# Editing a nanobody against a Mei2-like RNA recognition motif

The surface this nanobody covers is formed by helices and neighbouring loops, where leucines and a tryptophan lie among basic side chains. It belongs to a Mei2-like C-terminal RNA recognition motif domain-containing protein from Triticeae, possibly represented here by a single domain.

Target sequence: MIRNIPNKLTRASMMKLLDDHCARVNRRRGPGAVAAAYDFLYLPMDFSSRQRCSNKGYAFVNFTTAEAARGLHYALHGRGWHRSLGSGKIINIGAAYMQGRQRLVRHFSRSTFACHTDEYLPALFSPPRDGAADPPPAEPRHLGRRVPPRATPAVQPAAPAQ

Starting nanobody: QVQLVESGGGLVQPGGSLRLSCAASRSVSSFYEVGWYRQAPGKERESVASHFDDGTTKYADSVKGRFTISRDNAKNTVYLQMNSLKPEDTAVYYCTTGLLYSRGESWGQGTQVTVSS

Here is the predicted structure of the unmutated complex.
Amino acid sequence: MIRNIPNKLTRASMMKLLDDHCARVNRRRGPGAVAAAYDFLYLPMDFSSRQRCSNKGYAFVNFTTAEAARGLHYALHGRGWHRSLGSGKIINIGAAYMQGRQRLVRHFSRSTFACHTDEYLPALFSPPRDGAADPPPAEPRHLGRRVPPRATPAVQPAAPAQ
Amino acid sequence: QVQLVESGGGLVQPGGSLRLSCAASRSVSSFYEVGWYRQAPGKERESVASHFDDGTTKYADSVKGRFTISRDNAKNTVYLQMNSLKPEDTAVYYCTTGLLYSRGESWGQGTQVTVSS
Repeated sequence: MIRNIPNKLTRASMMKLLDDHCARVNRRRGPGAVAAAYDFLYLPMDFSSRQRCSNKGYAFVNFTTAEAARGLHYALHGRGWHRSLGSGKIINIGAAYMQGRQRLVRHFSRSTFACHTDEYLPALFSPPRDGAADPPPAEPRHLGRRVPPRATPAVQPAAPAQ
Repeated sequence: QVQLVESGGGLVQPGGSLRLSCAASRSVSSFYEVGWYRQAPGKERESVASHFDDGTTKYADSVKGRFTISRDNAKNTVYLQMNSLKPEDTAVYYCTTGLLYSRGESWGQGTQVTVSS
């Protein structure tokens, strides 16, 4: 689990961070070594405001090997964020939460999520993403079910009132 | 490690224009931020313009409306279009790149811009 994430960051921000990390690690690996790759990402979002979607400050990531998960910890744990984010948060990597892809899938496949976009759902990647741009990396496949944010409709729900 | 090479500086009259270029040794699309800093003699380095991976831009108040940052991913190049130049814009301009988390920043060697009659 990645903790202390600035609330304005998106799933796309986190994927870019993970892709860049994997690419950097994999450029330095010897022939025949297993590539660093991740196959699961979930960035929980705060649904209290539809106009300003913020993450809850943590993300679940599953790496395909324990070595890759430890590599992320070594690279990011204890580091700050880019100064433009205006955050004094320090990255915290909980290695125990980076295990058990099947457990994560089982847990989240049964969940419902009050969100308006699949971007806010847990995502699977097949094949796992290793930071390579060629071939093109896997697109996310989503887990769980969306329900409209706040079961009670807003004054004007997204019905066509053009 | 990324190598950054700035170009396009020079001497220009007040009200003139210059376009600075920054060639990167890797894809500029892989960075969270690309940007321009400047340093005038005897002053601290200051941020001039930033271009983020979501397409958002930020400018120092002193250059808003006059300067435009852009990137060309096909050429791995970052641009700073500088219009309506003033003597106070005289500085060495540096190209930078940054990751989303704190790590050593990459900087170019700088290019001199002089705005004088």

All structures are computed, and every statement about binding is a prediction from scoring a modelled interface, not a measurement. Numbering is sequential along each chain and follows no antibody scheme. Each step edits the template, meaning the best design so far.

## Ser102→Glu and Glu105→Asp

With the CDR3 edits Ser102→Glu and Glu105→Asp, the nanobody is predicted to bind more tightly than the starting design. Glu102 keeps the backbone pairing with target Gly80, trading serine's additional hydrogen bond there for a backbone hydrogen bond to target Arg79. The shorter Asp105 preserves the salt bridge to target Arg83. Added negative charge may suit this basic patch. Both edits enter the template.

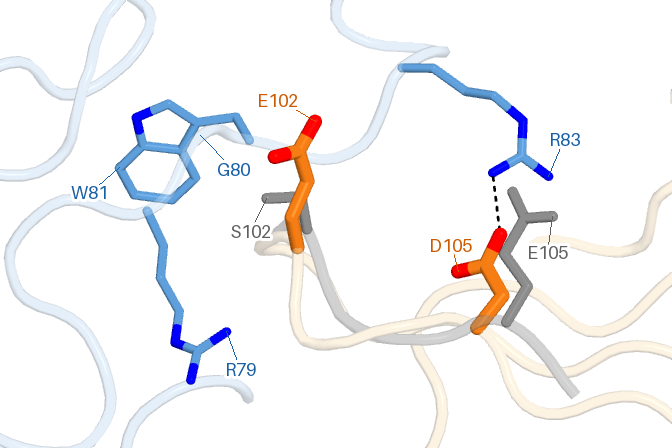
Ser102→Glu and Glu105→Asp near target Arg79, Gly80 and Arg83, with old side chains gray, new ones orange and target residues blue. The close-ups each come from a single predicted structure, whose polar contacts are dashed; the description keeps to bonds found in a majority of the models.

## Tyr101→Phe and Asp105→Glu

Combining Tyr101→Phe and Asp105→Glu in CDR3 scores far below the template. The variant cannot be placed reliably on the target. In the template, Tyr101 rests against target Leu17, Leu76, Arg79 and Ile91 and hydrogen-bonds to target Arg24. Phenylalanine lacks the hydroxyl for that bond, but the reversal at 105 may also matter. Neither edit is kept.

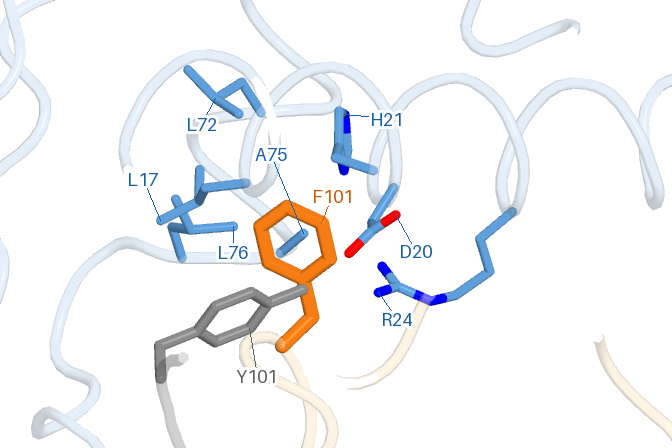
Tyr101→Phe, laid onto the earlier design's pose, near target Leu17, Arg24 and Leu76.

## Tyr32→Trp, Glu33→Tyr and Tyr101→Leu

After Tyr32→Trp and Glu33→Tyr in CDR1 and Tyr101→Leu in CDR3, the modelled interaction gets stronger. Trp32 retains contact with target His82 and Ser84 and extends to Leu9 and Leu85. Tyr33 still lies against target His82 but gives up glutamate's hydrogen bond to it and the salt bridge to target Arg83. Leu101 loses the bond to target Arg24 while adding target Trp81 to its packing.

Elsewhere, binder Asp53 gains a salt bridge to target Lys16, and binder Asp105 a hydrogen bond to target His82. Broader nonpolar contact plausibly outweighs the lost polar bonds, though no edit can be credited alone. All three are carried forward.

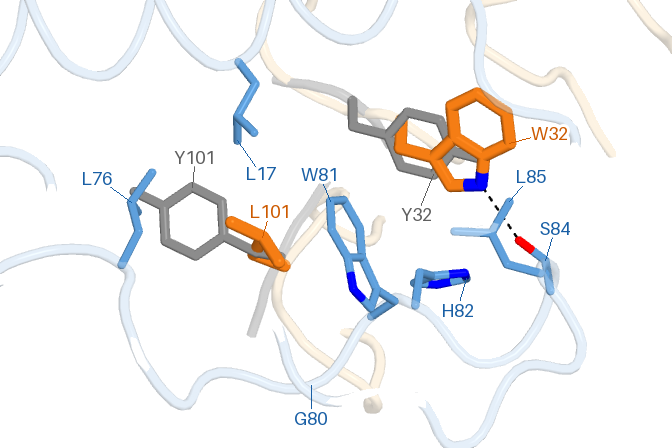
Tyr101→Leu and Tyr32→Trp among target Leu17, Leu76, Trp81, His82 and Leu85.

## Ser30→Glu and Asp53→Ser

Ser30→Glu in CDR1 with Asp53→Ser in CDR2 gives a better predicted binder. Ser30 only grazes target Asp20, and Glu30 brushes both it and target Lys16. Ser53 stays against that lysine without the salt bridge. These contacts do not explain the gain. The pair joins the template.

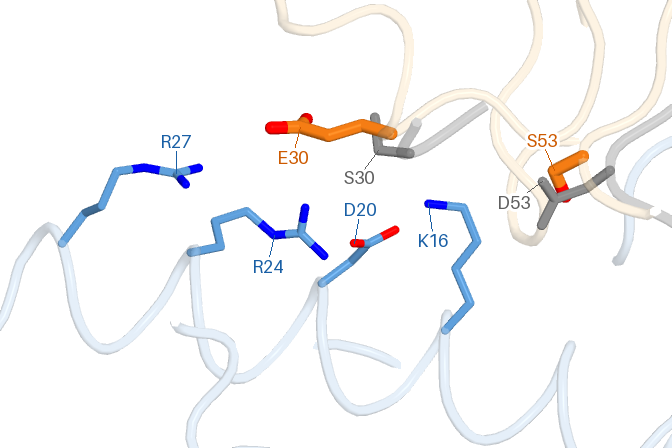
Ser30→Glu and Asp53→Ser beside target Lys16, Asp20, Arg24 and Arg27.

## Leu101→Tyr and Arg103→Pro

The CDR3 variant with Leu101→Tyr and Arg103→Pro is inferior by the score. Tyrosine loses leucine's contacts with target Trp81 and Ile91. Proline stays against target Gly80 but lacks arginine's hydrogen bond to the backbone of target Gly88. Either loss could be responsible, and the template stands.

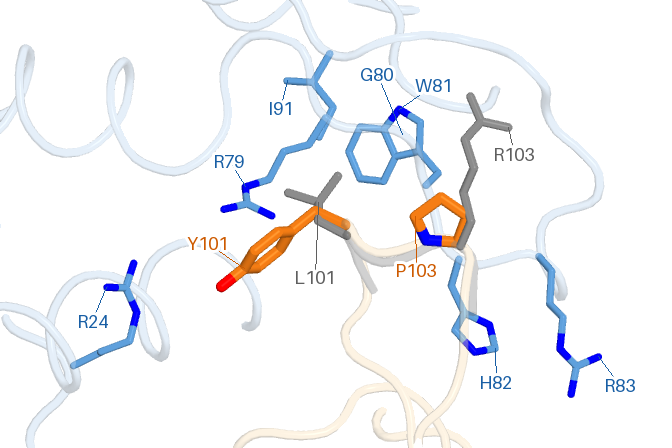
Leu101→Tyr and Arg103→Pro with target Arg79, Gly80, Trp81 and Ile91.

## Leu100→Tyr and Leu101→Val

Editing adjacent CDR3 residues, Leu100→Tyr and Leu101→Val, makes the modelled interaction much weaker. Both leucines touch target Leu17, and neither replacement does. Tyr100 meets target Ser13 and Lys16 instead, while keeping its backbone bond to target His82. The leucines seem to fit this hydrophobic patch better, and they remain.

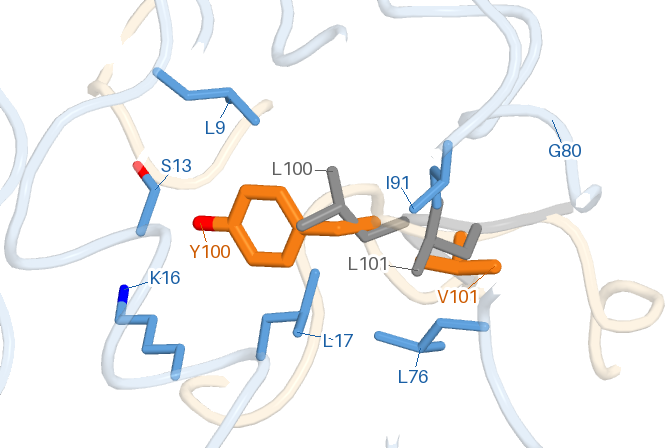
Leu100→Tyr and Leu101→Val near target Leu9, Ser13, Lys16, Leu17 and Leu76.

## Ser29→Leu, Glu30→Tyr and Leu101→Val

With Ser29→Leu and Glu30→Tyr in CDR1, plus Leu101→Val, the design is predicted to bind more weakly. Position 29 bonds to target Lys16 through its backbone with either side chain, and position 30 remains marginal. Val101 reaches target Leu17 this time but misses Trp81, suggesting that valine is too short to span the patch. The template is unchanged.

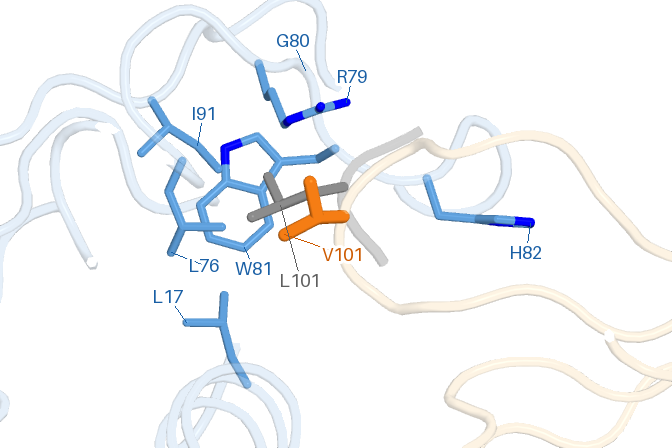
Leu101→Val amid target Leu17, Leu76, Arg79, Trp81 and Ile91.

## Ser53→Lys and Arg103→Leu

Ser53→Lys in CDR2 and Arg103→Leu in CDR3 yield a far poorer predicted binder. No dependable pose emerges, so any explanation rests on the template. Lys53 would bring positive charge next to target Lys16, and leucine's side chain cannot hydrogen-bond to target Gly88. Both edits are dropped.

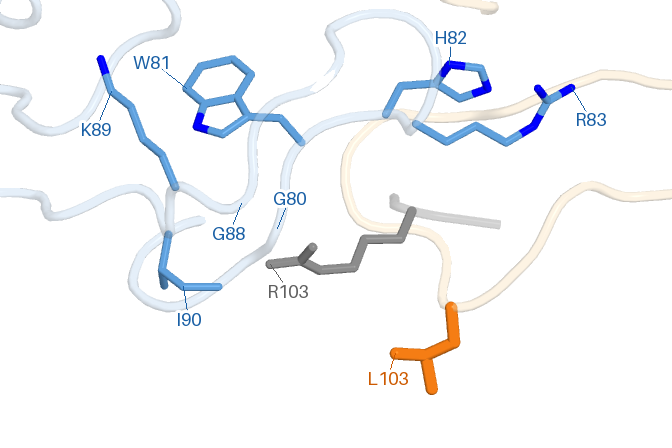
Arg103→Leu, laid onto the earlier design's pose, near target Gly80, Arg83 and Gly88.

## Phe31→Trp, Ser53→Glu and Asp105→Glu

One edit in each CDR, Phe31→Trp, Ser53→Glu and Asp105→Glu, leaves the design scoring far below the template. Neither ring at 31 makes lasting contact, and Glu53 lies against target Lys16 as serine does. Glu105 keeps the bond to target His82 but loses the salt bridge to Arg83. That loss may contribute, although glutamate does form the bridge in the starting design. None of the edits is retained.

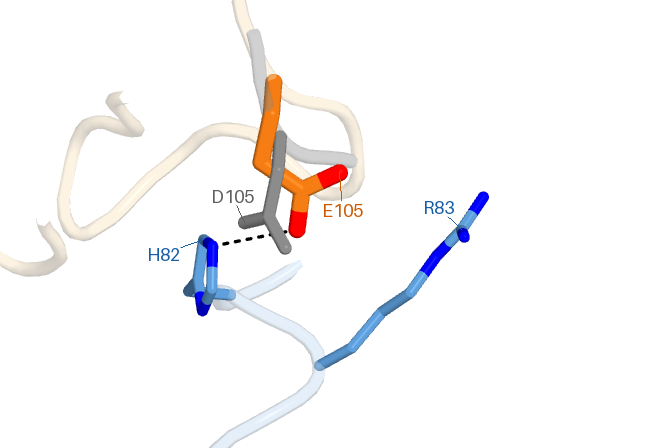
Asp105→Glu beside target His82 and Arg83.

## Glu30→Ile and Leu100→Val

The pairing of Glu30→Ile and Leu100→Val is far inferior by the score and is set aside. Its placement on the target is uncertain. In the template, Glu30 is peripheral, whereas Leu100 nestles against target Leu9, Leu17 and Trp81, so shortening the leucine is the likelier cause.

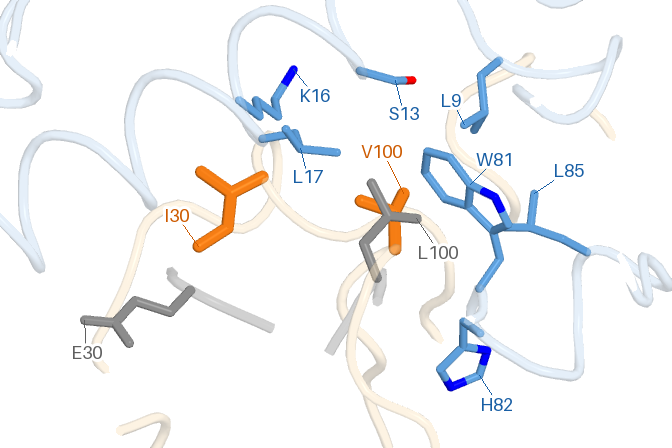
Leu100→Val and Glu30→Ile with target Leu9, Lys16, Leu17 and Trp81.

## Tyr33→Phe and Asp105→Ser

With Tyr33→Phe and Asp105→Ser, predicted binding is much weaker. Phe33 still touches target His82, and Ser105 still hydrogen-bonds to it. Target Arg83, however, loses both its salt bridge to position 105 and its hydrogen bond with the binder's framework Tyr37. A new backbone pairing with binder Arg103 apparently does not make up for this. The template stays.

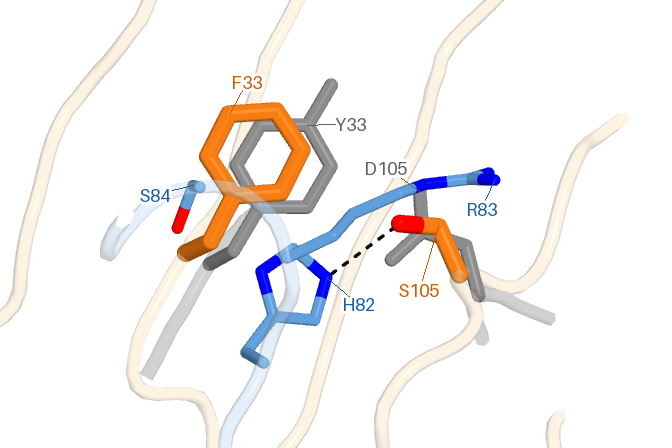
Asp105→Ser and Tyr33→Phe near target His82, Arg83 and Ser84.

## Gly98→Leu, Leu101→Ile and Arg103→Gly

The CDR3 edits Gly98→Leu, Leu101→Ile and Arg103→Gly produce a much poorer predicted binder and are not adopted. Without a trustworthy pose, the reasons are conjecture. Leucine may crowd target His82, which Gly98 only skims, and isoleucine may fit the hydrophobic patch differently. Glycine at 103 removes the side chain that reaches target Gly88.

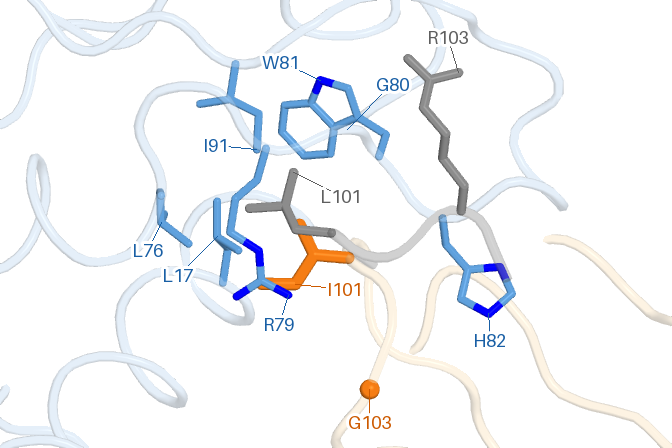
Leu101→Ile and Arg103→Gly among target Leu17, Leu76, Gly80, Trp81 and Ile91.

## Phe52→Trp and Arg103→His

Phe52→Trp in CDR2, together with Arg103→His, weakens the modelled interaction greatly. Either ring at 52 sits against target Ser84. His103 leaves target Gly80 and Gly88 to pack and pair backbones with target Arg83, which loses its bond to binder Tyr37. This rearrangement may be costly, though the larger ring cannot be excluded. Neither edit goes forward.

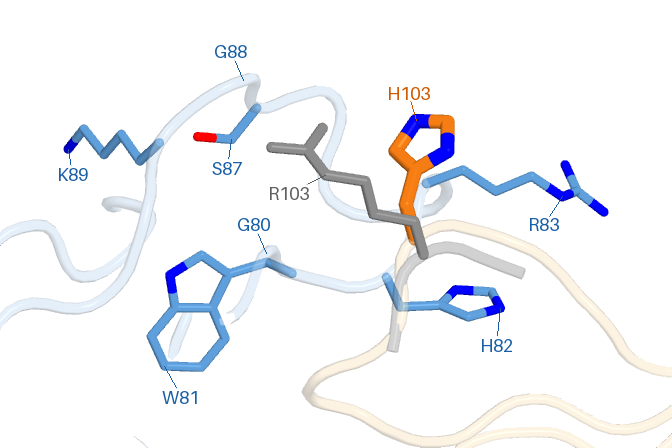
Arg103→His beside target Gly80, Arg83 and Gly88.

## Trp32→His, Gly98→Ala and Leu100→Val

A design carrying Trp32→His, Gly98→Ala and Leu100→Val scores far below the template and does not replace it. The model finds no convincing binding position. Binder Trp32 and Leu100 together cover target Leu9, Leu17, Trp81 and Leu85, and smaller side chains probably cover less of that nonpolar surface.

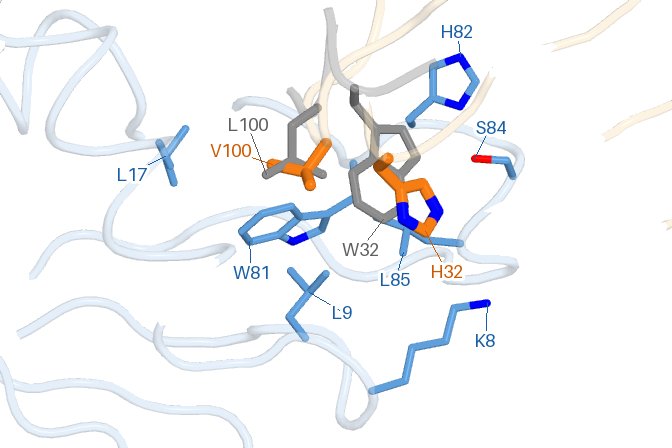
Leu100→Val and Trp32→His near target Leu9, Leu17, Trp81, His82 and Leu85.

## Glu30→Asp and Leu100→Phe

After Glu30→Asp and Leu100→Phe, the nanobody is predicted to bind far more weakly, so the template holds. The pose is unresolved. A rigid ring may fit poorly among target Leu9, Leu17 and Trp81, consistent with the earlier tyrosine variant, but the edit at 100 is not isolated here either.

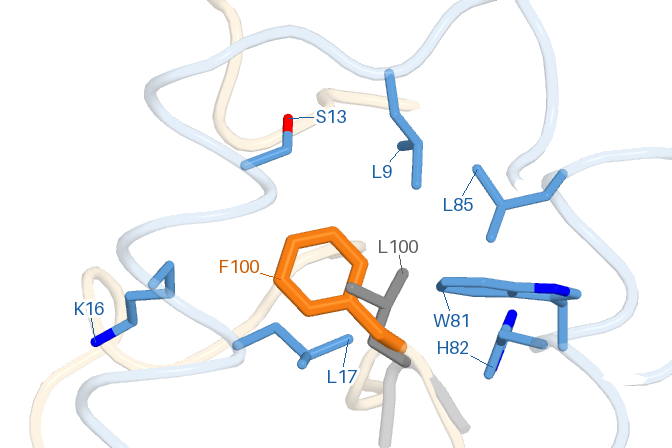
Leu100→Phe amid target Leu9, Ser13, Leu17 and Trp81.

## Leu101→Arg and Arg103→Leu

Leu101→Arg with Arg103→Leu is far inferior by the score and is discarded. No reliable complex is obtained. The swap would put a positive charge into the hydrophobic patch beside target Arg79 and remove the bond to target Gly88, both plausible penalties.

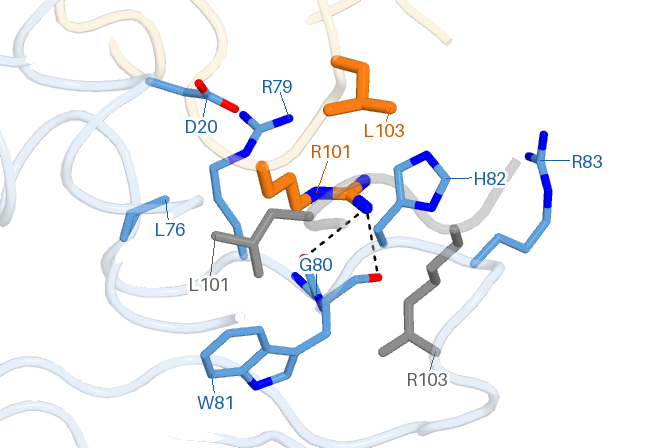
Leu101→Arg and Arg103→Leu with target Leu76, Arg79, Gly80 and Trp81.

## The resulting design and the target's preferences

The best design overall is the template from the fourth step, carrying Ser30→Glu, Tyr32→Trp, Glu33→Tyr, Asp53→Ser, Tyr101→Leu, Ser102→Glu and Glu105→Asp. It scores far above the start, and its interface is predicted with moderate confidence.

Final nanobody: QVQLVESGGGLVQPGGSLRLSCAASRSVSEFWYVGWYRQAPGKERESVASHFSDGTTKYADSVKGRFTISRDNAKNTVYLQMNSLKPEDTAVYYCTTGLLLERGDSWGQGTQVTVSS

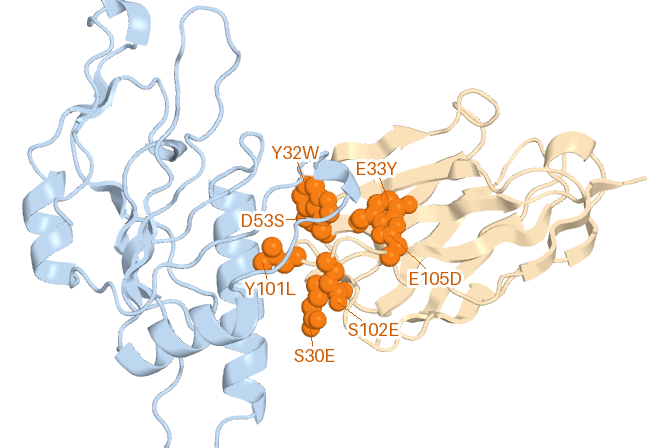
The whole final complex, with the target pale blue, the binder pale orange and side chains that differ from the start as orange spheres.

Because every step combines edits, preferences at single positions are inferred. The predictions favor leucines at binder positions 100 and 101, covering target Leu9, Leu17, Leu76, Trp81 and Ile91, with aromatic binder residues Trp32 and Tyr33 against target His82. They also favor a polar grip on the target stretch from Gly80 to Gly88: backbone pairing from binder positions 100 and 102, binder Arg103 reaching target Gly88, and binder Asp105 and Tyr37 holding target Arg83. A small serine suffices at binder position 53.

The predictions disfavor combinations that shrink the leucines or make them aromatic or charged, replace binder Arg103, enlarge binder Gly98, put a lysine beside target Lys16, or deprive target Arg83 of its side-chain partners.